Designing a nanobody against S-adenosylmethionine decarboxylase

An arginine stands on a helix of the target, bacterial S-adenosylmethionine decarboxylase proenzyme, with a glutamate one turn along and a leucine-rich loop and strand nearby. The binder that faces this site is a nanobody of 121 residues. All structures and outcomes here are computed predictions, plausible but unchecked by measurement.

Target sequence: MNTVGMHCILELKGCPAHLLDDEQHILSSMARASETAMSTLLNLSSHKFEPQGVTALALLAESHISIHTWPESGYAAVDIFTCGETARPRLACEYLIEQLQAQDHTLTVLPRGNGCGCHLPLTQPEEATLWQVQN

Starting binder: EVQLVESGGGLVQPGGSLTLSCAASGSNFIIGTMAWYRQAPGKKRELVAGIASNGFAYYMDSVKGRFTISRDNAKNSVYLQMNSLRAEDTAVYYCTAIARNPRSGRFYDYWGQGTLVTVSS

Modelled complex:
Amino acid sequence: MNTVGMHCILELKGCPAHLLDDEQHILSSMARASETAMSTLLNLSSHKFEPQGVTALALLAESHISIHTWPESGYAAVDIFTCGETARPRLACEYLIEQLQAQDHTLTVLPRGNGCGCHLPLTQPEEATLWQVQN
Amino acid sequence: EVQLVESGGGLVQPGGSLTLSCAASGSNFIIGTMAWYRQAPGKKRELVAGIASNGFAYYMDSVKGRFTISRDNAKNSVYLQMNSLRAEDTAVYYCTAIARNPRSGRFYDYWGQGTLVTVSS
Repeated sequence: MNTVGMHCILELKGCPAHLLDDEQHILSSMARASETAMSTLLNLSSHKFEPQGVTALALLAESHISIHTWPESGYAAVDIFTCGETARPRLACEYLIEQLQAQDHTLTVLPRGNGCGCHLPLTQPEEATLWQVQN
Repeated sequence: EVQLVESGGGLVQPGGSLTLSCAASGSNFIIGTMAWYRQAPGKKRELVAGIASNGFAYYMDSVKGRFTISRDNAKNSVYLQMNSLRAEDTAVYYCTAIARNPRSGRFYDYWGQGTLVTVSS
């Protein structure tokens, strides 16, 4: 049973504050990252906060890229969700790490929609976990 | 390898118009997002406008409504129509593109050499 997508949760640490506060650089990086993920950019929006920080969203045909920055901490929270066999969300993660000059990062990759529909898949012995959808 | 060649720069009076062109050439590359940046003397290089391979365009606020970016994918070319030009638009304008090497699957950023736009007050 195939998953419907791959969800990358990317923590960027030690980024130069001036890059994390640069709304134009964030938007350009998001547009280019969508190309690296082999994805189709449908919309791009952002908001610059006072006194600092940027939130940006890229809507993709394959789902999305989001970023939130905390220049004062050198931190950015990124999530990239893509569906389909051709998307390469890890490449977008690598691109954003480089463009924001992160000194360190953590990347968690979650398969999404495994056993999707009205129920979760049965627990496999090696995973030993079954989640149920709650109302 | 991709080469970007800009053209169309020149001297124009305030309120005037110019069209910049940039052609990408090279073998075995697929051109993705193309964009224009500019750099005035003593200033940091800044984004002006970009356009994704599907035609989605985005602009910095100061040029929105005055500049229009467009592309011709058959010619691997990007254009910047600049209207209602102001003295602060004086800069060297650089074409840039991200391109995919189909053999390696990797993306690379490419830059042109720039074309000068001077808006004379």

Numbering runs sequentially along each chain and follows no antibody scheme. Of the binder's three variable loops, CDR1 initially meets target E35, CDR2 lies along target T40 to L44, and CDR3 covers target R32 and its neighbours. The starting binder is the first running best.

Candidate 1. Q: Where does F107P stand relative to the running best in predicted binding? A: Behind it. In CDR3, F107 rests against target E35, T36 and M38, whereas proline reaches only T36. The pose shifts, and binder I98 loses contact with target E35. Proline probably covers too little surface, and it may also constrain the loop.

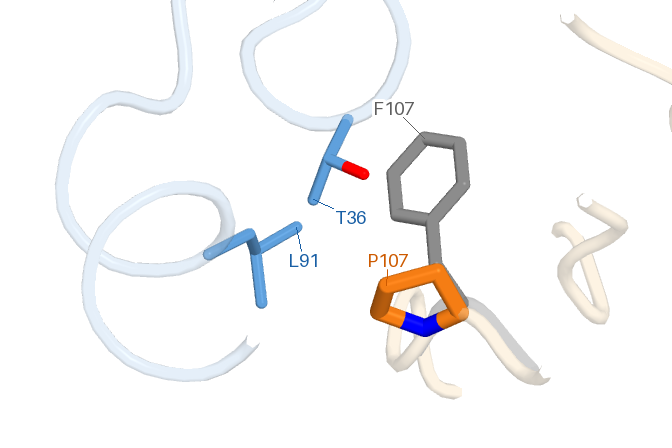
F107P near target T36 and L91, with the old binder laid onto the new pose, the old side chain gray, the new one orange and target residues blue. These views use one predicted model apiece and draw its polar contacts as dashes; a bond that most other predictions lack is treated as absent in the text.

Candidate 2. Q: Following A52L, how does the binder compare with the running best? A: It is predicted to bind worse. This CDR2 alanine touches target L41, and leucine adds target E35. Binder T33 and S53 gain backbone hydrogen bonds to that glutamate, but binder N54 leaves target T40 and binder I98 leaves target E35. The extra bulk may cost its neighbours more than it contributes.

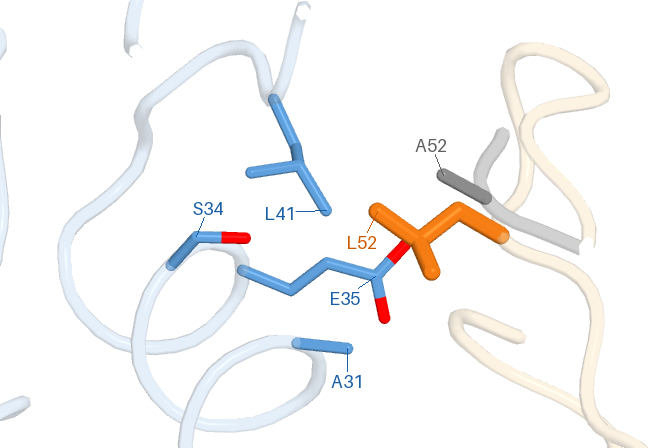
A52L beside target A31, S34, E35 and L41.

Candidate 3. Q: Does D109S improve the binder's affinity for the target? A: No, predicted affinity drops sharply. D109 in CDR3 forms a salt bridge with target R32 and a hydrogen bond with target Y95. With serine, the binder cannot be placed reliably, which suggests that a short, neutral side chain is no substitute for the charge pair.

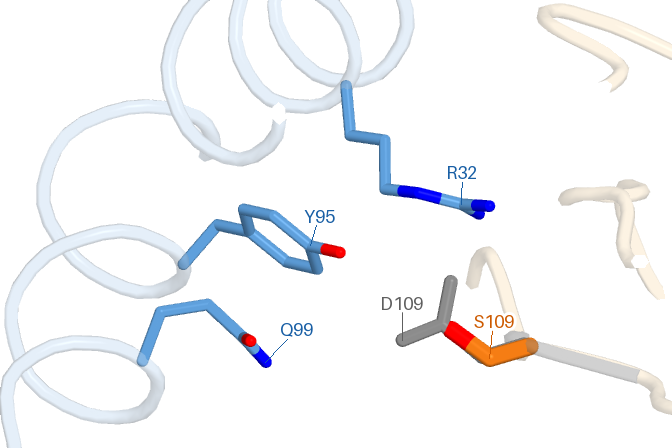
D109S laid onto the earlier design's pose, with target R32, Y95 and Q99.

Candidate 4. Q: Does I98D weaken or strengthen the binder's grip? A: It greatly weakens the modelled grip. I98 in CDR3 lies against target R32, E35 and Y95, and the aspartate variant has no dependable pose. Although an arginine is close, the replacement removes nonpolar surface and probably brings a negative charge too near target E35.

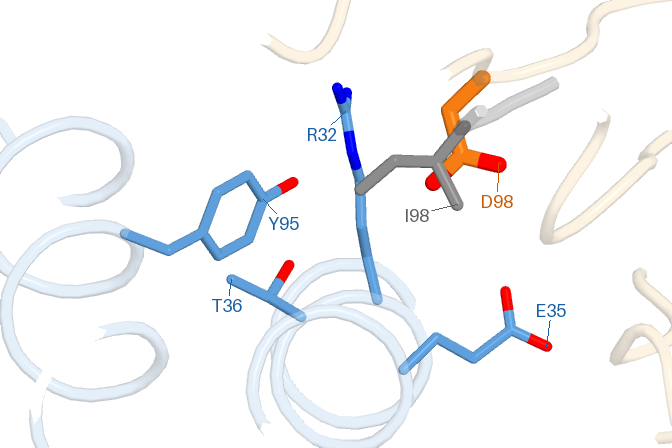
I98D among target R32, E35, T36 and Y95.

Candidate 5. Q: Where does F56N stand against the running best? A: Far behind in predicted binding. The CDR2 ring of F56 spans target L41, L42, N43 and L44. Asparagine leaves the binder's position uncertain, presumably because a small polar amide cannot cover this largely hydrophobic stretch.

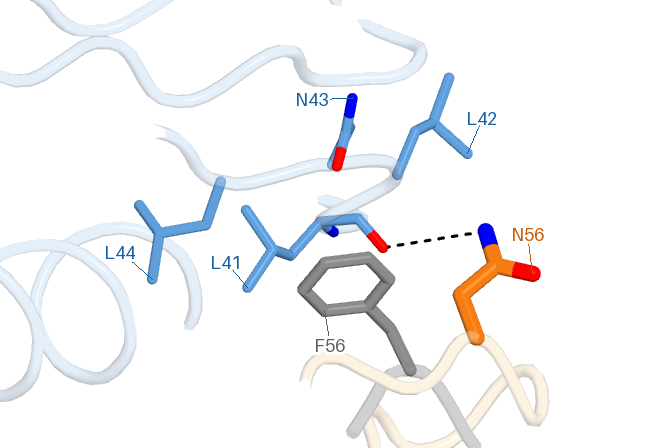
F56N alongside target L41 to L44.

Candidate 6. Q: After D109H, how does binding compare with that of the running best? A: It is predicted to be much worse. Histidine replaces the carboxylate that engages target R32 and Y95, and no convincing complex emerges. It can form hydrogen bonds but lacks the negative charge, so this result, like that for serine, points to the salt bridge.

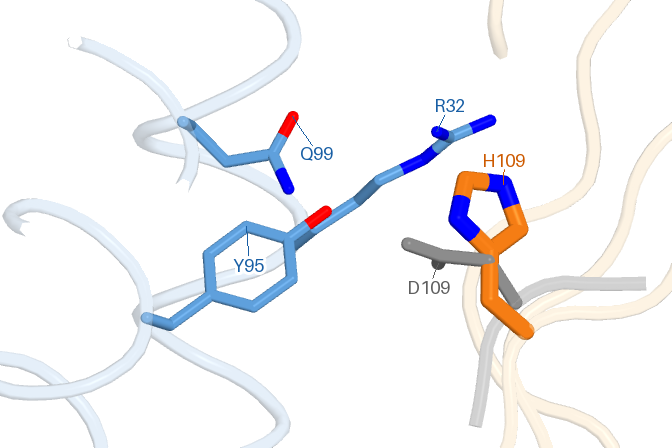
D109H with target R32, Y95 and Q99.

Candidate 7. Q: Does I98F improve affinity? A: Yes, computed affinity improves. Phenylalanine meets the same target residues as isoleucine, R32, E35 and Y95, and its broad ring plausibly fills the space among them better. Elsewhere, binder T33 gains a backbone hydrogen bond to target E35, binder Y37 loses its hydrogen bond to target S28, and CDR2 contacts rearrange. I98F is carried forward in the running best.

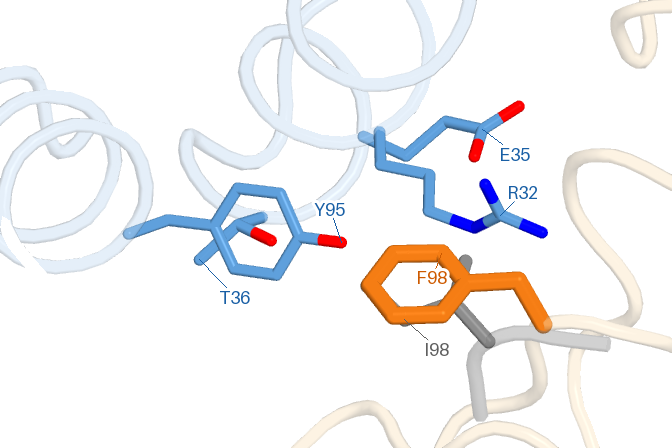
I98F among target R32, E35, T36 and Y95.

Candidate 8. Q: Does D109W tighten or loosen the hold on the target? A: It loosens the predicted hold severely. In the running best, D109 still pairs with target R32, while the tryptophan variant finds no trustworthy pose. An aromatic ring can stack on arginine, but here it apparently cannot stand in for an acid.

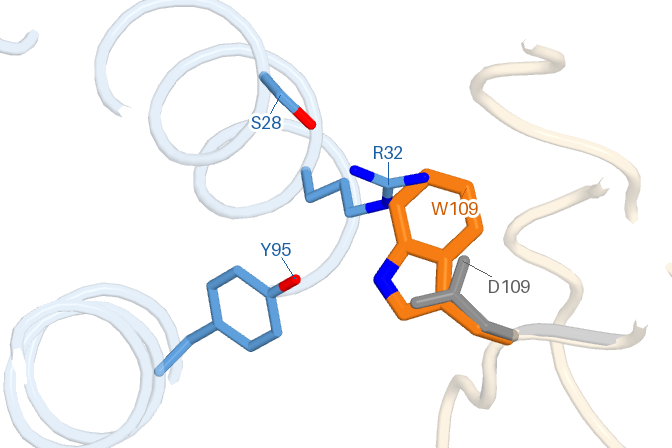
D109W laid onto the earlier design's pose, with target S28, R32 and Y95.

Candidate 9. Q: Where does Y58K place the binder relative to the running best? A: Far behind in modelled binding. At this stage Y58 in CDR2 leans on L27 and S28 of the target helix. With lysine, the docking is unresolved. A flexible, charged chain likely makes a poor replacement for the flat ring.

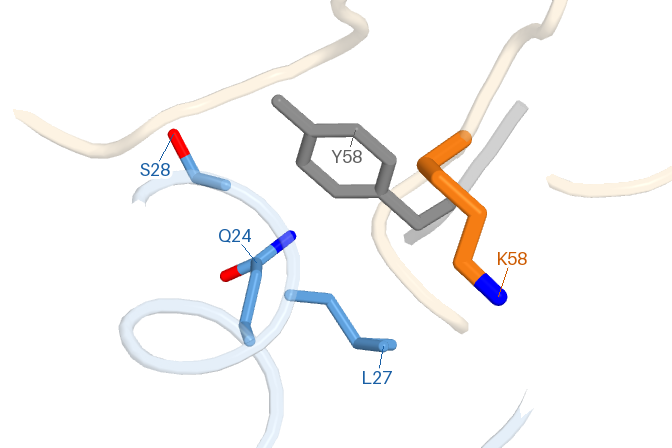
Y58K near target Q24, L27 and S28.

Candidate 10. Q: Following N54D, how does the binder compare with the running best? A: It is expected to bind worse. N54 in CDR2 touches target L41 and hydrogen-bonds to the backbone of L41 and L42. Aspartate only touches target T40, although binder F56 and Y58 pick up contacts. A likely cause is that the amide can donate hydrogen bonds to backbone oxygens and the carboxylate cannot.

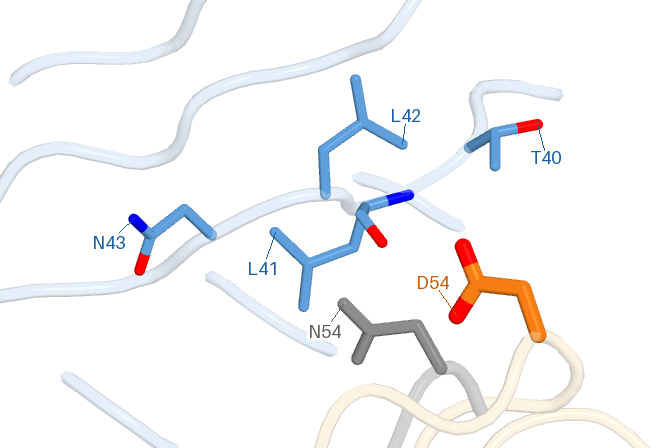
N54D beside target T40 to N43.

Candidate 11. Q: Does G32N raise affinity for the target? A: No, predicted affinity is about steady. Binder G32 in CDR1 just grazes target E35, and asparagine makes fuller contact. Binder K44 also gains a salt bridge with target D22, while binder N54 and Y58 lose packing against target L41 and S28, respectively. Gains and losses may cancel, and the glycine stays.

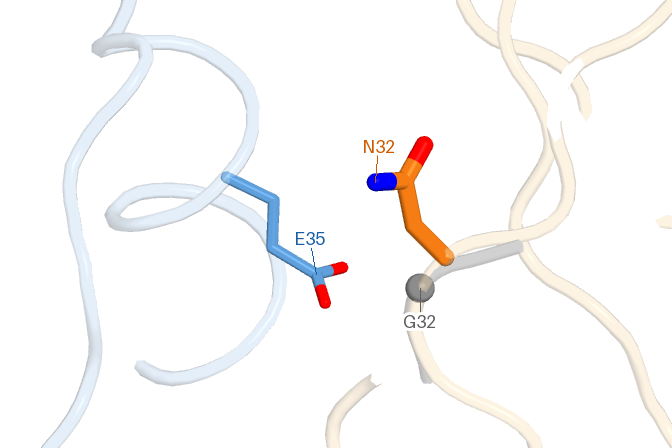
G32N next to target E35.

Candidate 12. Q: With F98 now in the binder, does A52L weaken or strengthen the grip? A: Neither, as the modelled grip is essentially unchanged. Alanine now only brushes target A31, E35 and L41. Leucine settles against L41, as does binder F56, while binder N54 stops packing there. Leucine is not kept, but the contrast with candidate 2 suggests that its cost depends on the surrounding interface.

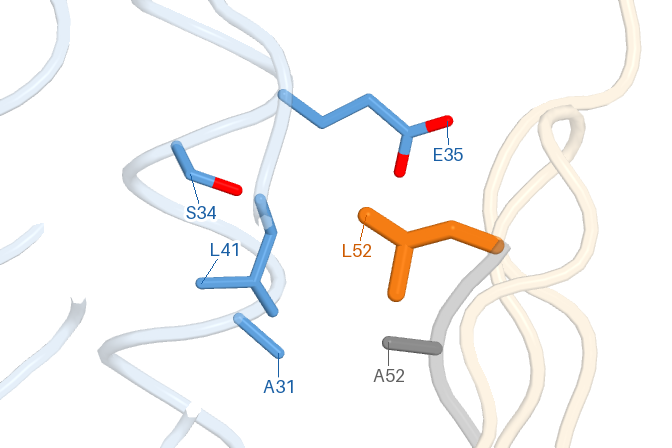
A52L with target A31, S34, E35 and L41.

Candidate 13. Q: Where does T33E stand relative to the running best? A: Ahead of it in predicted binding. T33 in CDR1 touches target R32 and hydrogen-bonds to target E35. Glutamate gives up the side-chain bond to E35, keeps the backbone one and forms a salt bridge with R32. Binder S53 also gains hydrogen bonds to target E35, and binder L47 a backbone bond to target Q24. Giving the arginine another acidic partner probably explains the gain, and T33E joins I98F in the running best.

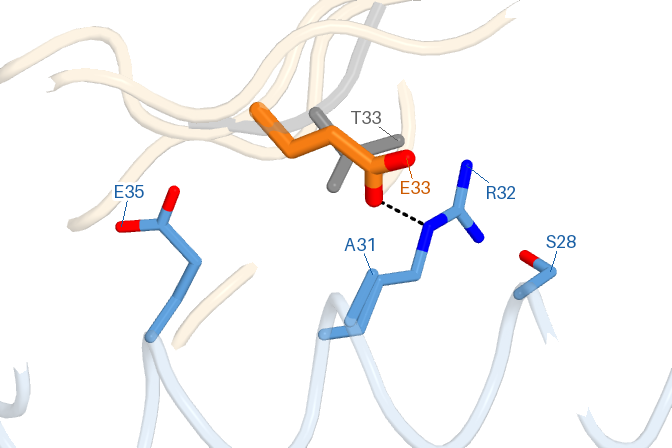
T33E among target S28, A31, R32 and E35.

Candidate 14. Q: After Y58I, how does the binder compare with the running best? A: It is predicted to bind much worse. Y58 now bridges target A31 on the helix and L44 on the strand, and isoleucine yields no reliable complex. Hydrophobicity alone seems insufficient without the ring's reach and shape.

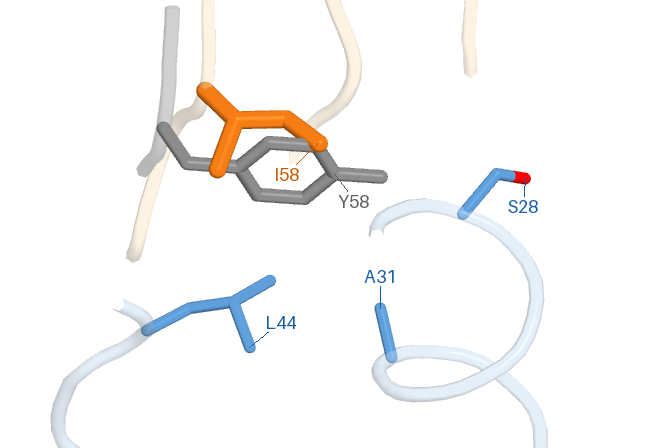
Y58I near target S28, A31 and L44.

Candidate 15. Q: Does Y58T improve affinity? A: No, computed affinity falls steeply. Threonine removes the ring that lies against target A31 and L44, and the binder's placement becomes doubtful. It does offer a hydroxyl, so together with lysine and isoleucine it suggests that the aromatic body of tyrosine matters.

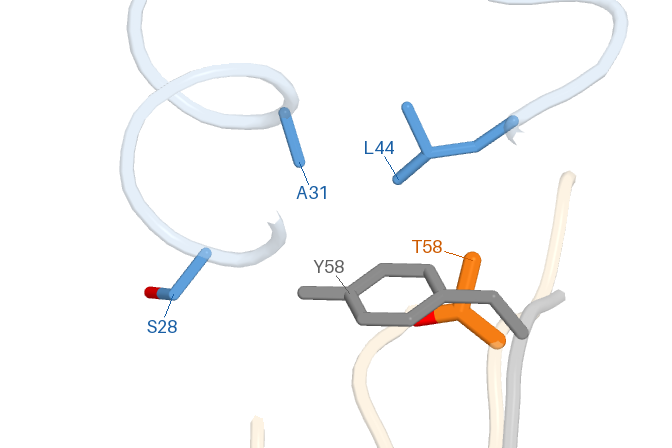
Y58T with target S28, A31 and L44.

Candidate 16. Q: Does F56H strengthen or weaken the grip? A: It weakens the predicted grip by a wide margin. Histidine keeps phenylalanine's contacts with target L41, L42 and N43 but misses L44, while binder R100 gains contact with target M38. The smaller, more polar ring is probably a poor match for the leucines.

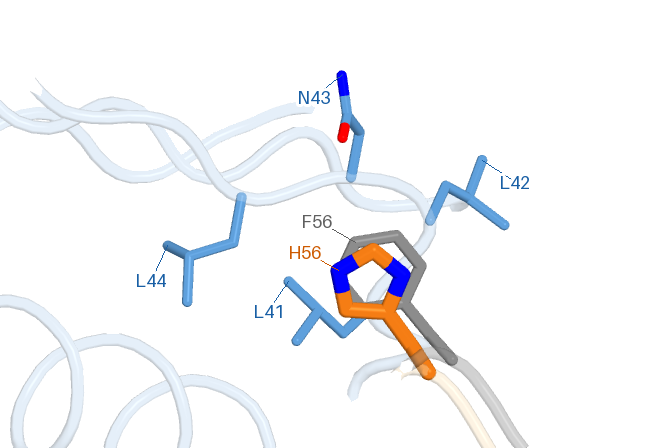
F56H alongside target L41 to L44.

Candidate 17. Q: Where does F56W stand against the running best? A: Far behind in computed binding. Tryptophan touches target N43 and L44 and hydrogen-bonds to the backbone of L42, but it no longer packs against L41 or L42. Binder N54 also loses target T40. Taken with asparagine and histidine, this implies that the patch favors the size and nonpolar character of phenylalanine.

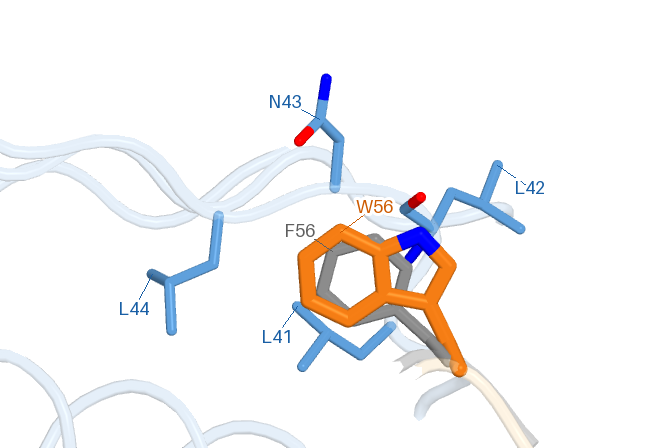
F56W beside target L41 to L44.

Candidate 18. Q: Following F107Q, how does the binder compare with the running best? A: It is expected to bind worse. F107 covers target E35 and T36. Glutamine touches and hydrogen-bonds to T36 but loses E35, and binder F98 loses target T36. As with proline, giving up the ring's coverage seems to be the cost.

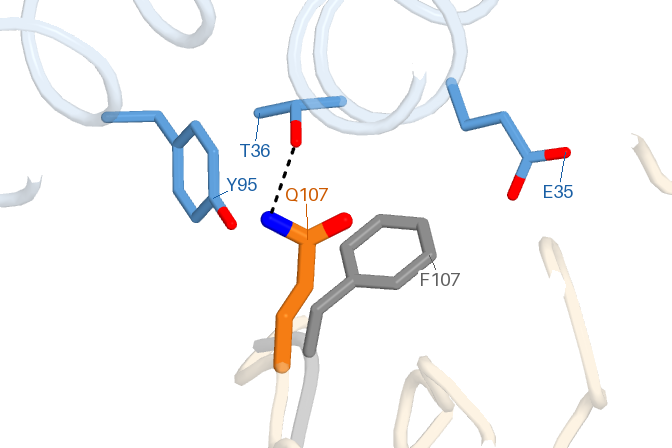
F107Q near target E35, T36 and Y95.

The best design overall is candidate 13, which carries T33E and I98F. It is predicted to bind far better than the starting binder, with moderate confidence in its modelled interface.

Final binder: EVQLVESGGGLVQPGGSLTLSCAASGSNFIIGEMAWYRQAPGKKRELVAGIASNGFAYYMDSVKGRFTISRDNAKNSVYLQMNSLRAEDTAVYYCTAFARNPRSGRFYDYWGQGTLVTVSS

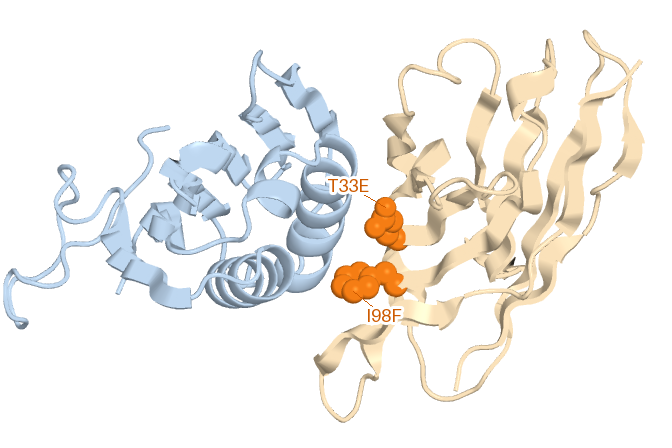
The whole final complex, with the target pale blue, the binder pale orange and the T33E and I98F side chains as orange spheres.

The predictions favor a binder that meets target R32 with acids at positions 33 and 109, and that lays a phenylalanine at 98 across target R32, E35, T36 and Y95. They also favor aromatic rings nearby: binder F56 along target L41 to L44, binder Y58 between target A31 and L44, and binder F107 over target E35 and T36. At binder position 54, they prefer an amide able to bond to the target backbone.

The largest predicted losses come from removing the binder's acid at 109, putting one at 98, or replacing F56 or Y58, even with another ring in the case of F56. Aspartate at 54 and proline or glutamine at 107 cost less but are also best avoided, and the larger side chains tried at binder positions 32 and 52 bring no expected benefit.